Target, an ArsR/SmtB family transcription factor from Rhizobium: MDDLGRTSIQNAREITHLLKMIAHPTRVLILLLLVDEAKTVSDIQQSVGVPQAMVSQHLAQLRTANVLARRKVGRSAYYEVADPRIKPLLRLLQFPSSKRDA

Starting nanobody, numbered sequentially along its chain: EVQLVESGGGLVQAGGSLRLSCAASGRTDGILSMGWFRQAPGKERTFVARIITWVGEIYYADSVKGRFTISRDNAKNTVYLQMNSLKPEDTAIYYCAALTLGPGLTTKMYWGQGTQVTVSS

Folding the sequences together gives this model.
């Protein structure tokens, strides 16, 4: 069994990796779009409004890191948030633009 | 409830310039990004340029890099598209778009009505 110090270091590495994976403006936009609903690459691209190759690269990297999952429904590919920490994290940080005046 | 109004379209000869404007009104404090898309006759709407408002990061489609410049006036919630060295293939209806974030992390995309740009050879 790993001692308590090694377990704590592994947890810190995993947290650091997650934060590094999502610390990009385009990736934050993608995560916000997907927090409540799975979407196709086309829907994501249209909403984020960046070059298609860039969207695909971000999605692939987030999928490889298990932040997002990709599932196929018929001929369409949908992306969704797979890491259960993402939604609570975004809500906790209260992303500055999420404040709404009544 | 964000409203987007484009202006500045028109007819111009190849090699010429136009400057498009897009004014946002309504509940603009939640705007995450603003940008431009275009739709040529018989084709799908495609990305042109975008600015992410809180960081000022700008992205362009490869077909317009070096010729088009997007900019933003934060005080007026207005974005501009300076289009230089225009080509006939730039002929399209240009749409302003804004991505917003609302309560509960709800996102929504708003579109303007479009402004026609026609580039003659």
């Amino acid at each position: 069994m790993d001692d308590l110090g090694r377990t704590s270091i592994q947890n810190a590495r995993e947290i650091t990796h997650l934060l590094k994976m999502i610390a990009h403006p385009t990736r934050v936009l993608i995560l916000l779009l997907l927090v409540d609903e799975a979407k196709t690459v086309s829907d994501i691209q249209q909403s984020v409004g960046v070059p298609q190759a860039m969207v695909s690269q971000h999605l692939a990297q987030l999928r490889t890191a298990n932040v997002l999952a990709r599932r196929k429904v018929g001929r369409s590919a949908y992306y969704e948030v797979a890491d259960p920490r993402i939604k609570p994290l975004l809500r906790l940080l209260q992303f500055p633009s999420s404040k709404r005046d009544a | 409830e964000v409203q987007l109004v484009e202006s500045g379209g028109g007819l111009v000869q190849a090699g010429g310039s136009l400057r498009l404007s897009c004014a946002a009104s309504g509940r603009t404090d939640g705007i995450l990004s603003m940008g431009w898309f275009r739709q040529a006759p018989g084709k799908e709407r495609t990305f042109v340029a975008r600015i992410i408002t809180w960081v000022g990061e700008i992205y362009y489609a490869d077909s317009v890099k070096g010729r088009f410049t997007i900019s933003r006036d934060n005080a007026k919630n207005t974005v501009y598209l300076q289009m230089n060295s225009l080509k006939p293939e730039d002929t399209a209806i240009y749409y302003c778009a804004a991505l917003t974030l609302g309560p509960g992390l709800t996102t929504k995309m708003y579109w303007g009505q479009g402004t026609q740009v026609t580039v003659s050879s």

All structures and binding effects described here are computed predictions, not laboratory measurements.

## Round 1

The starting nanobody is the first parent sequence, the design a swap must beat to be kept. Its CDR1 residue Gly30 grazes target Ser97. What does Gly30→Arg do?

Prediction: Computed affinity holds steady. Arginine also just grazes Ser97, and binder Trp111 loses contact with target Gln46. The swap is dropped.

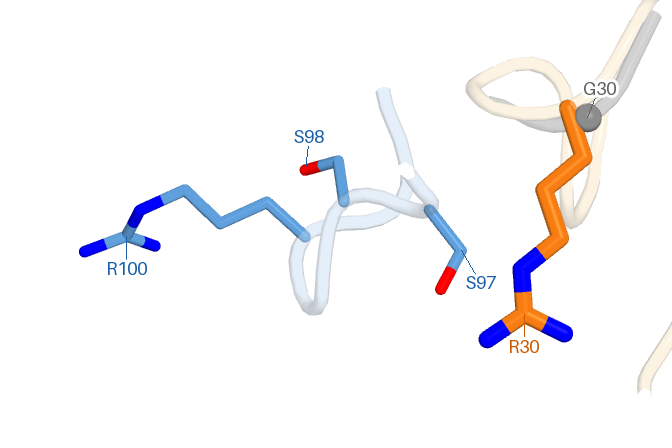
Gly30→Arg near target Ser97, Ser98 and Arg100, with the old side chain gray, the new one orange and target residues blue. In every panel, a dashed line is a polar contact in that particular model; the text follows the consensus of the predictions, so the two can differ.

## Round 2

Binder Leu32, in CDR1, rests against target Leu29. How does Leu32→Val fare?

Prediction: Modelled affinity hardly moves. Valine keeps the hydrophobic contact, which may be all this position needs. Binder Leu101 gains a backbone hydrogen bond to target Ser97, while binder Trp54 and Trp111 lose target Pro25 and Gln46, respectively. Leucine stays.

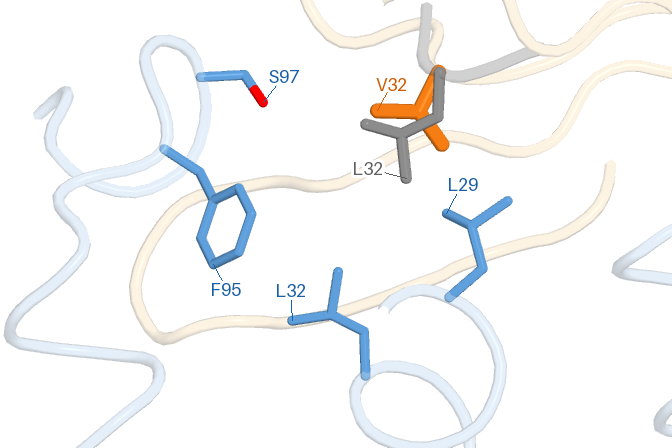
Binder Leu32→Val with target Leu29, Leu32, Phe95 and Ser97.

## Round 3

In CDR2, binder Trp54 lies against target Pro25 and Leu29. What follows from Trp54→Val?

Prediction: Predicted affinity falls, and the variant has no reliable placement on the target. Valine is probably too small to cover the nonpolar helix surface that the broad tryptophan ring spans.

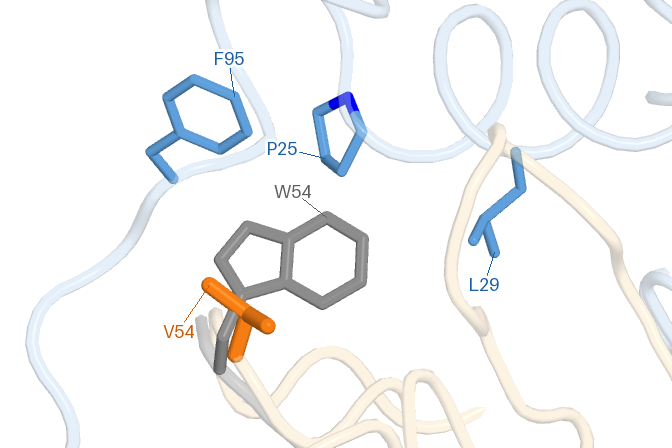
Trp54→Val with target Pro25, Leu29 and Phe95.

## Round 4

Binder Glu57, also in CDR2, leans on target Pro25. Does Glu57→Asp make a difference?

Prediction: Expected affinity is about the same, so glutamate remains. The shorter aspartate only brushes Pro25, suggesting that this contact contributes little.

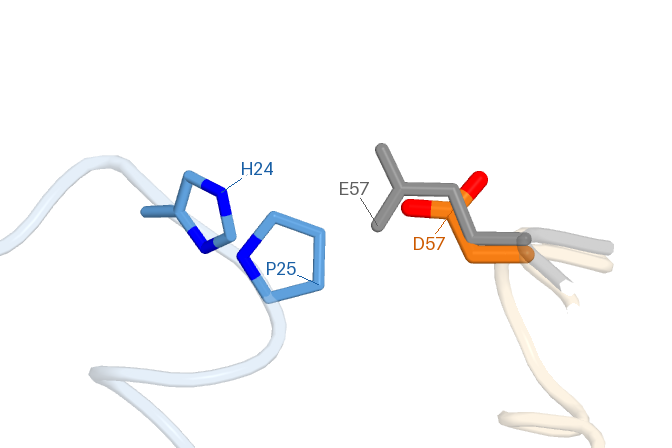
Glu57→Asp beside target His24 and Pro25.

## Round 5

Binder Asp29, in CDR1, skims target Ser97. What about Asp29→Glu?

Prediction: The swap leaves predicted affinity level and is not kept. Glutamate finds no lasting partner, as might be expected at the rim of an interface.

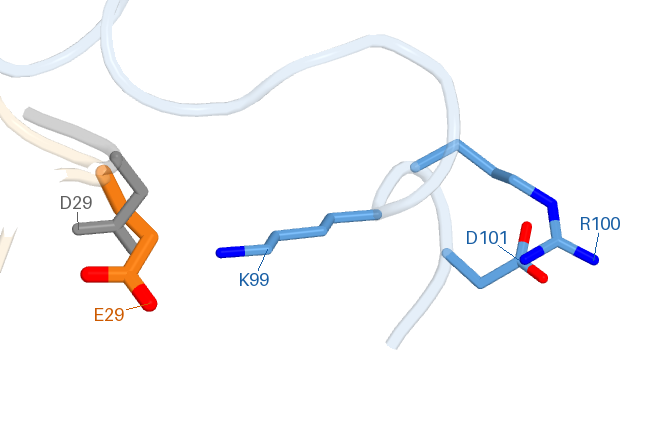
Asp29→Glu near target Lys99, Arg100 and Asp101.

## Round 6

Binder Gly30 has only its faint contact with target Ser97. What does Gly30→Ala bring?

Prediction: There is no real change in computed affinity, and glycine stays. Alanine makes no persistent contact. With small and large replacements both tolerated, this position appears peripheral.

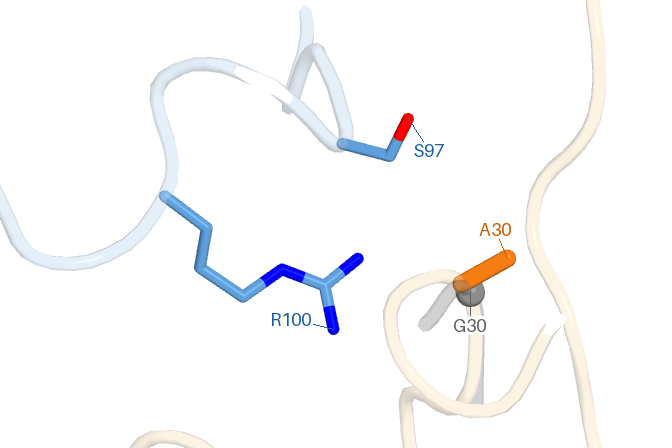
Gly30→Ala near target Ser97 and Arg100.

## Round 7

In CDR3, binder Thr107 sits against target Leu32 and Leu33. How does Thr107→Phe turn out?

Prediction: Predicted affinity falls sharply, and no trustworthy complex emerges. Although the neighbours are hydrophobic, there may be no room for a phenyl ring where compact threonine fits.

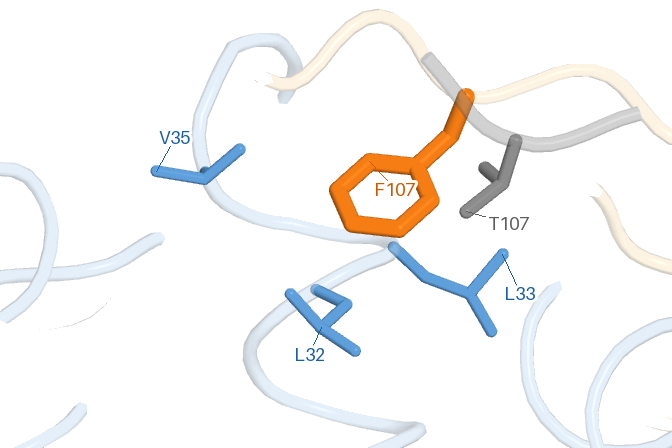
Thr107→Phe with target Leu32, Leu33 and Val35.

## Round 8

Binder Leu99, another CDR3 residue, presses on target Leu33. What happens with Leu99→Ala?

Prediction: Modelled affinity falls a long way, and the binding arrangement becomes uncertain. A methyl group probably cannot reach the target's leucine, leaving a gap in the hydrophobic packing.

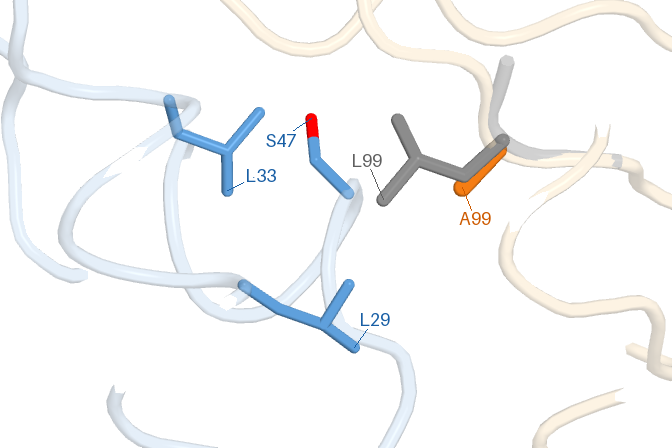
Leu99→Ala, overlaid on the parent's pose, with target Leu29, Leu33 and Ser47.

## Round 9

Binder Arg50, in CDR2, hydrogen-bonds to the backbone of target Val48 and lies against Val48 and Gly49 in a target loop. What is the effect of Arg50→Ala?

Prediction: Predicted affinity rises greatly, and this variant becomes the parent sequence. Alanine touches both loop residues without the hydrogen bond. Binder Thr107 loses target Leu33, and binder Trp111 loses target Gln46. A plausible reading is that burying a long, charged arginine against this nonpolar loop costs more than its hydrogen bond repays.

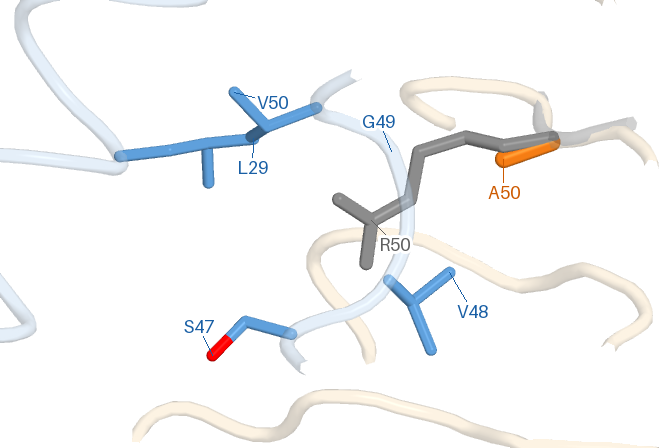
Arg50→Ala with target Leu29, Ser47, Val48, Gly49 and Val50.

## Round 10

The parent sequence now carries Ala50, and its Leu99 still lies against target Leu33. What does Leu99→Tyr do?

Prediction: Computed affinity falls steeply, with no dependable docking, so leucine stays. The larger, stiffer ring apparently cannot be accommodated among this parent's neighbouring side chains.

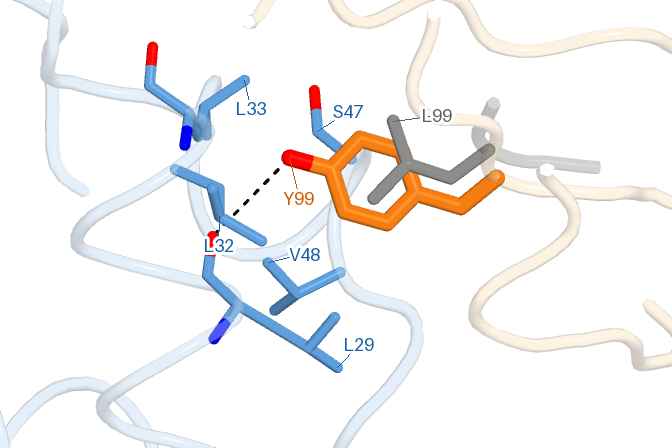
Leu99→Tyr with target Leu29, Leu32, Leu33, Ser47 and Val48.

## Round 11

Binder Ala98, in CDR3, is in glancing contact with target Val48. Does Ala98→Tyr matter?

Prediction: Expected affinity is essentially unchanged, and the swap is set aside. Tyrosine forms no stable target contact, so its bulk probably lies outside the interface.

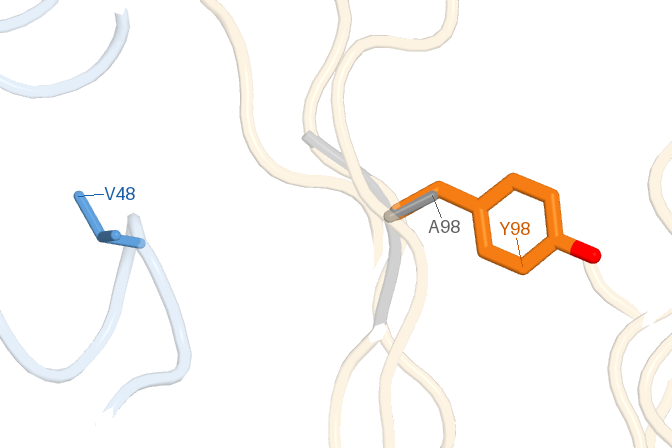
Ala98→Tyr near target Val48.

## Round 12

In CDR2, binder Tyr59 hydrogen-bonds to target Thr26 and rests on Pro51 and Met54. How does Tyr59→Leu fare?

Prediction: Predicted affinity falls. Leucine gives up those contacts and merely skims target Gly49 and Val50. Hydrophobic character alone seems insufficient without the ring's reach and flat face.

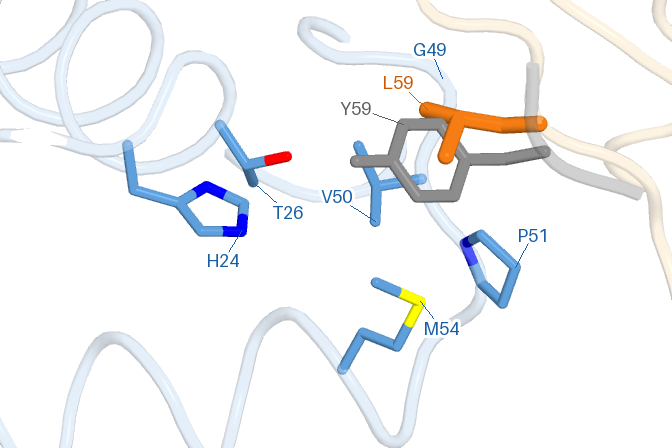
Tyr59→Leu with target His24, Thr26, Gly49, Val50, Pro51 and Met54.

## Round 13

Binder Glu57 now only brushes target Pro25. What comes of Glu57→Leu?

Prediction: The swap makes modelled affinity fall. Leucine grazes target Pro25 and Thr26, and binder Leu99 gains contact with target Leu29, none of which explains the loss. Since aspartate was tolerated, this edge may prefer an acidic or polar side chain.

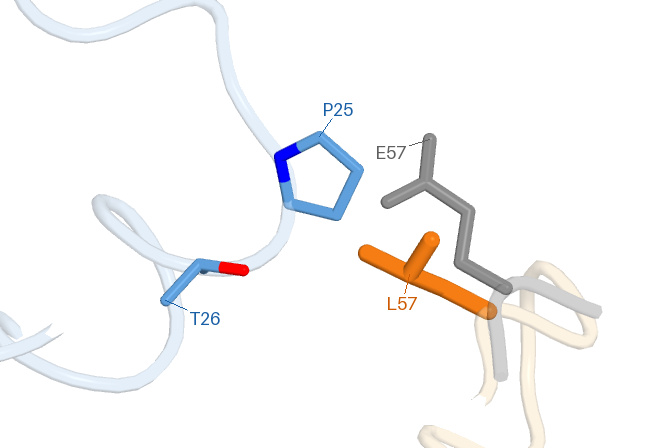
Glu57→Leu beside target Pro25 and Thr26.

## Round 14

Binder Leu105, in CDR3, nestles against target Val35, Leu90, Arg91 and Gln94. What does Leu105→Glu do?

Prediction: Computed affinity falls. Glutamate still touches Leu90 and Arg91, adding a salt bridge to Arg91 and a hydrogen bond to its backbone, but loses Val35 and Gln94. The polar bonds probably fail to repay the lost packing and the cost of placing a charge beside nonpolar residues.

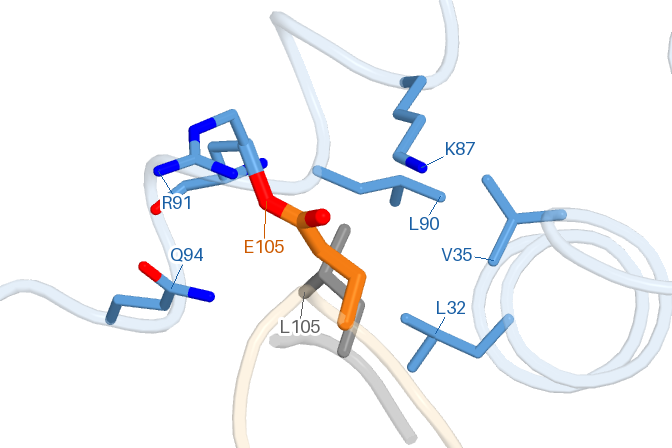
Leu105→Glu with target Leu32, Val35, Lys87, Leu90, Arg91 and Gln94.

## Round 15

In CDR1, binder Ser33 touches target Val48 and hydrogen-bonds to its backbone. What follows from Ser33→Gln?

Prediction: Predicted affinity rises, and Gln33 joins Ala50 in the parent sequence. Glutamine shifts both the contact and the backbone hydrogen bond to target Gly49. Elsewhere, binder Arg45 gains a backbone hydrogen bond to target Gln46, binder Tyr59 loses its bond to target Thr26, and binder Leu99 loosens from target Leu33. The longer side chain may let the nanobody settle more favorably against the loop.

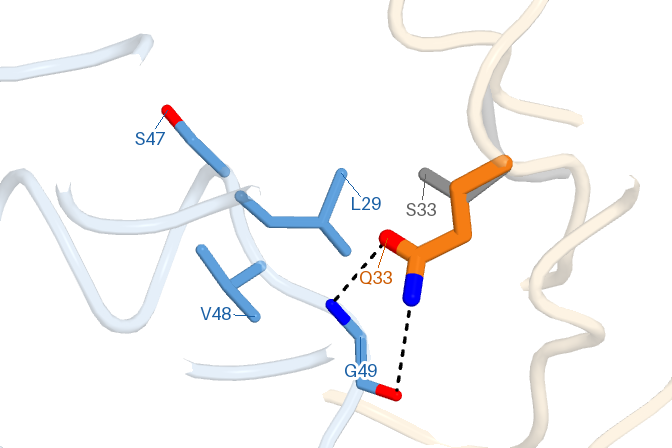
Ser33→Gln with target Leu29, Ser47, Val48 and Gly49.

## Round 16

Binder Leu99 now makes only light contact with target Leu29, Leu33 and Ser47. How does Leu99→Tyr fare in this parent sequence?

Prediction: This time modelled affinity rises, and Tyr99 is carried forward. Tyrosine lies against target Leu29 and hydrogen-bonds to the backbone of Leu29 and Leu33, while binder Gln33 also gains contact with Leu29. The parent differs from that of round 10 only by Ser33→Gln, so that swap reverses the outcome, perhaps by shifting the interface enough to admit the ring.

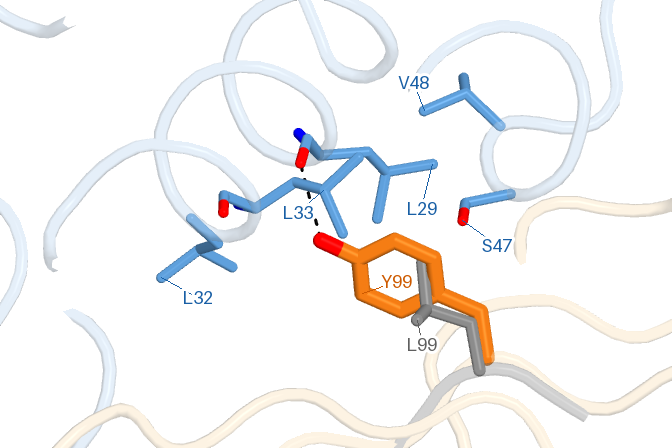
Leu99→Tyr with target Leu29, Leu32, Leu33, Ser47 and Val48.

## Round 17

Binder Tyr59 now rests on target Val50, Pro51 and Met54. What happens with Tyr59→Gly?

Prediction: Expected affinity falls, so tyrosine stays. Glycine only skims target Gly49. Binder Gln33 stops packing against Gly49 and gains a hydrogen bond to the backbone of target Ser47, which binder Tyr99 now also contacts. Because the parent already lacks the Thr26 bond, the ring's packing is the likelier source of its value.

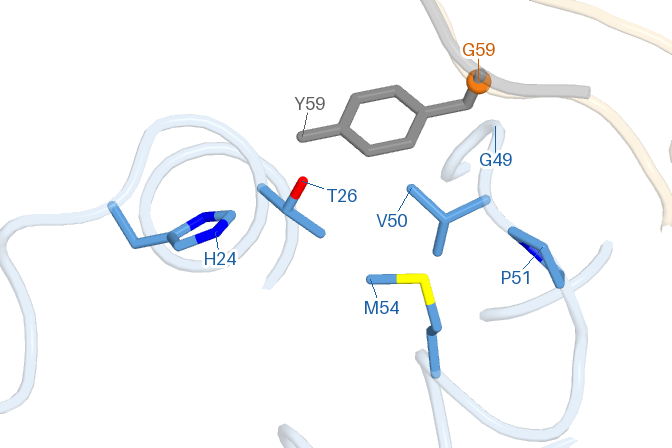
Tyr59→Gly with target His24, Thr26, Gly49, Val50, Pro51 and Met54.

## Round 18

Binder Glu57 remains in faint contact with target Pro25. What does Glu57→Asp do here?

Prediction: Computed affinity stays put, and the swap is not kept. Aspartate brushes Pro25 too, so either acid seems to serve.

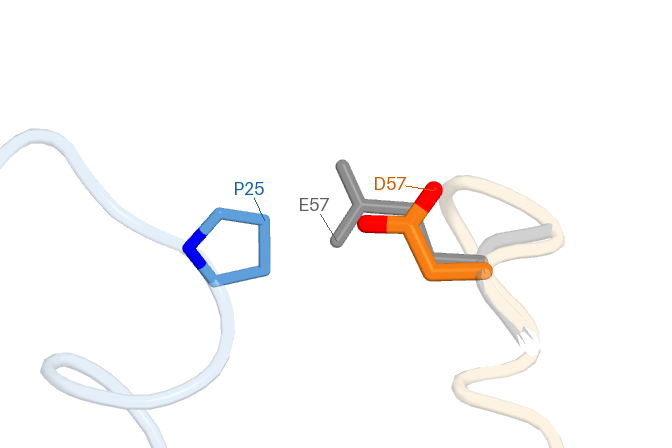
Glu57→Asp beside target Pro25.

## What the predictions favor

The best design carries Arg50→Ala, Ser33→Gln and Leu99→Tyr, with a confidently modelled interface and far higher predicted affinity than the start.

Final nanobody: EVQLVESGGGLVQAGGSLRLSCAASGRTDGILQMGWFRQAPGKERTFVAAIITWVGEIYYADSVKGRFTISRDNAKNTVYLQMNSLKPEDTAIYYCAAYTLGPGLTTKMYWGQGTQVTVSS

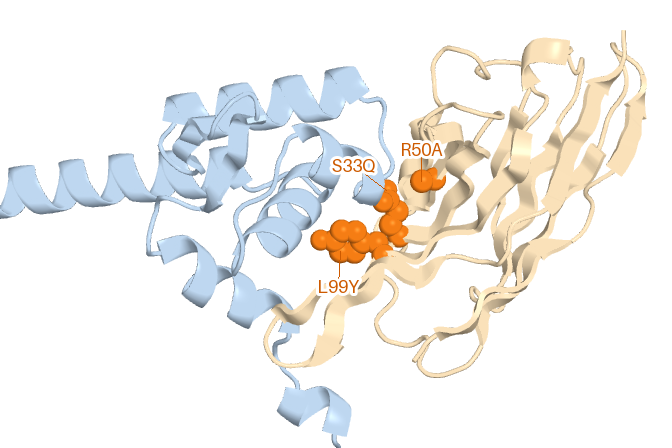
The final complex, with the target pale blue, the binder pale orange and side chains that differ from the start as orange spheres.

The predictions favor nonpolar cover for the target's helices. Binder Trp54 spans target Pro25, Val28 and Leu29, helped by Ile52 and Val55, though these helpers were never varied. Binder position 32 meets target Leu29 with either leucine or valine. Compact binder Thr107 suits target Leu32, and binder Leu105 suits the patch around target Val35 and Leu90.

At the target loop from Val48 to Pro51, they favor small, uncharged alanine at binder position 50, glutamine at 33 to bond with the backbone, and tyrosine at 59 to cover target Val50, Pro51 and Met54. Binder position 99 needs a substantial side chain: tyrosine alongside Gln33, but leucine alongside Ser33.

Predicted affinity suffers from shrinking binder Trp54, Tyr59 or Leu99, and from placing arginine at binder position 50, leucine at 57, glutamate at 105 or phenylalanine at 107. The swaps tried at binder positions 29, 30 and 98 offer little either way.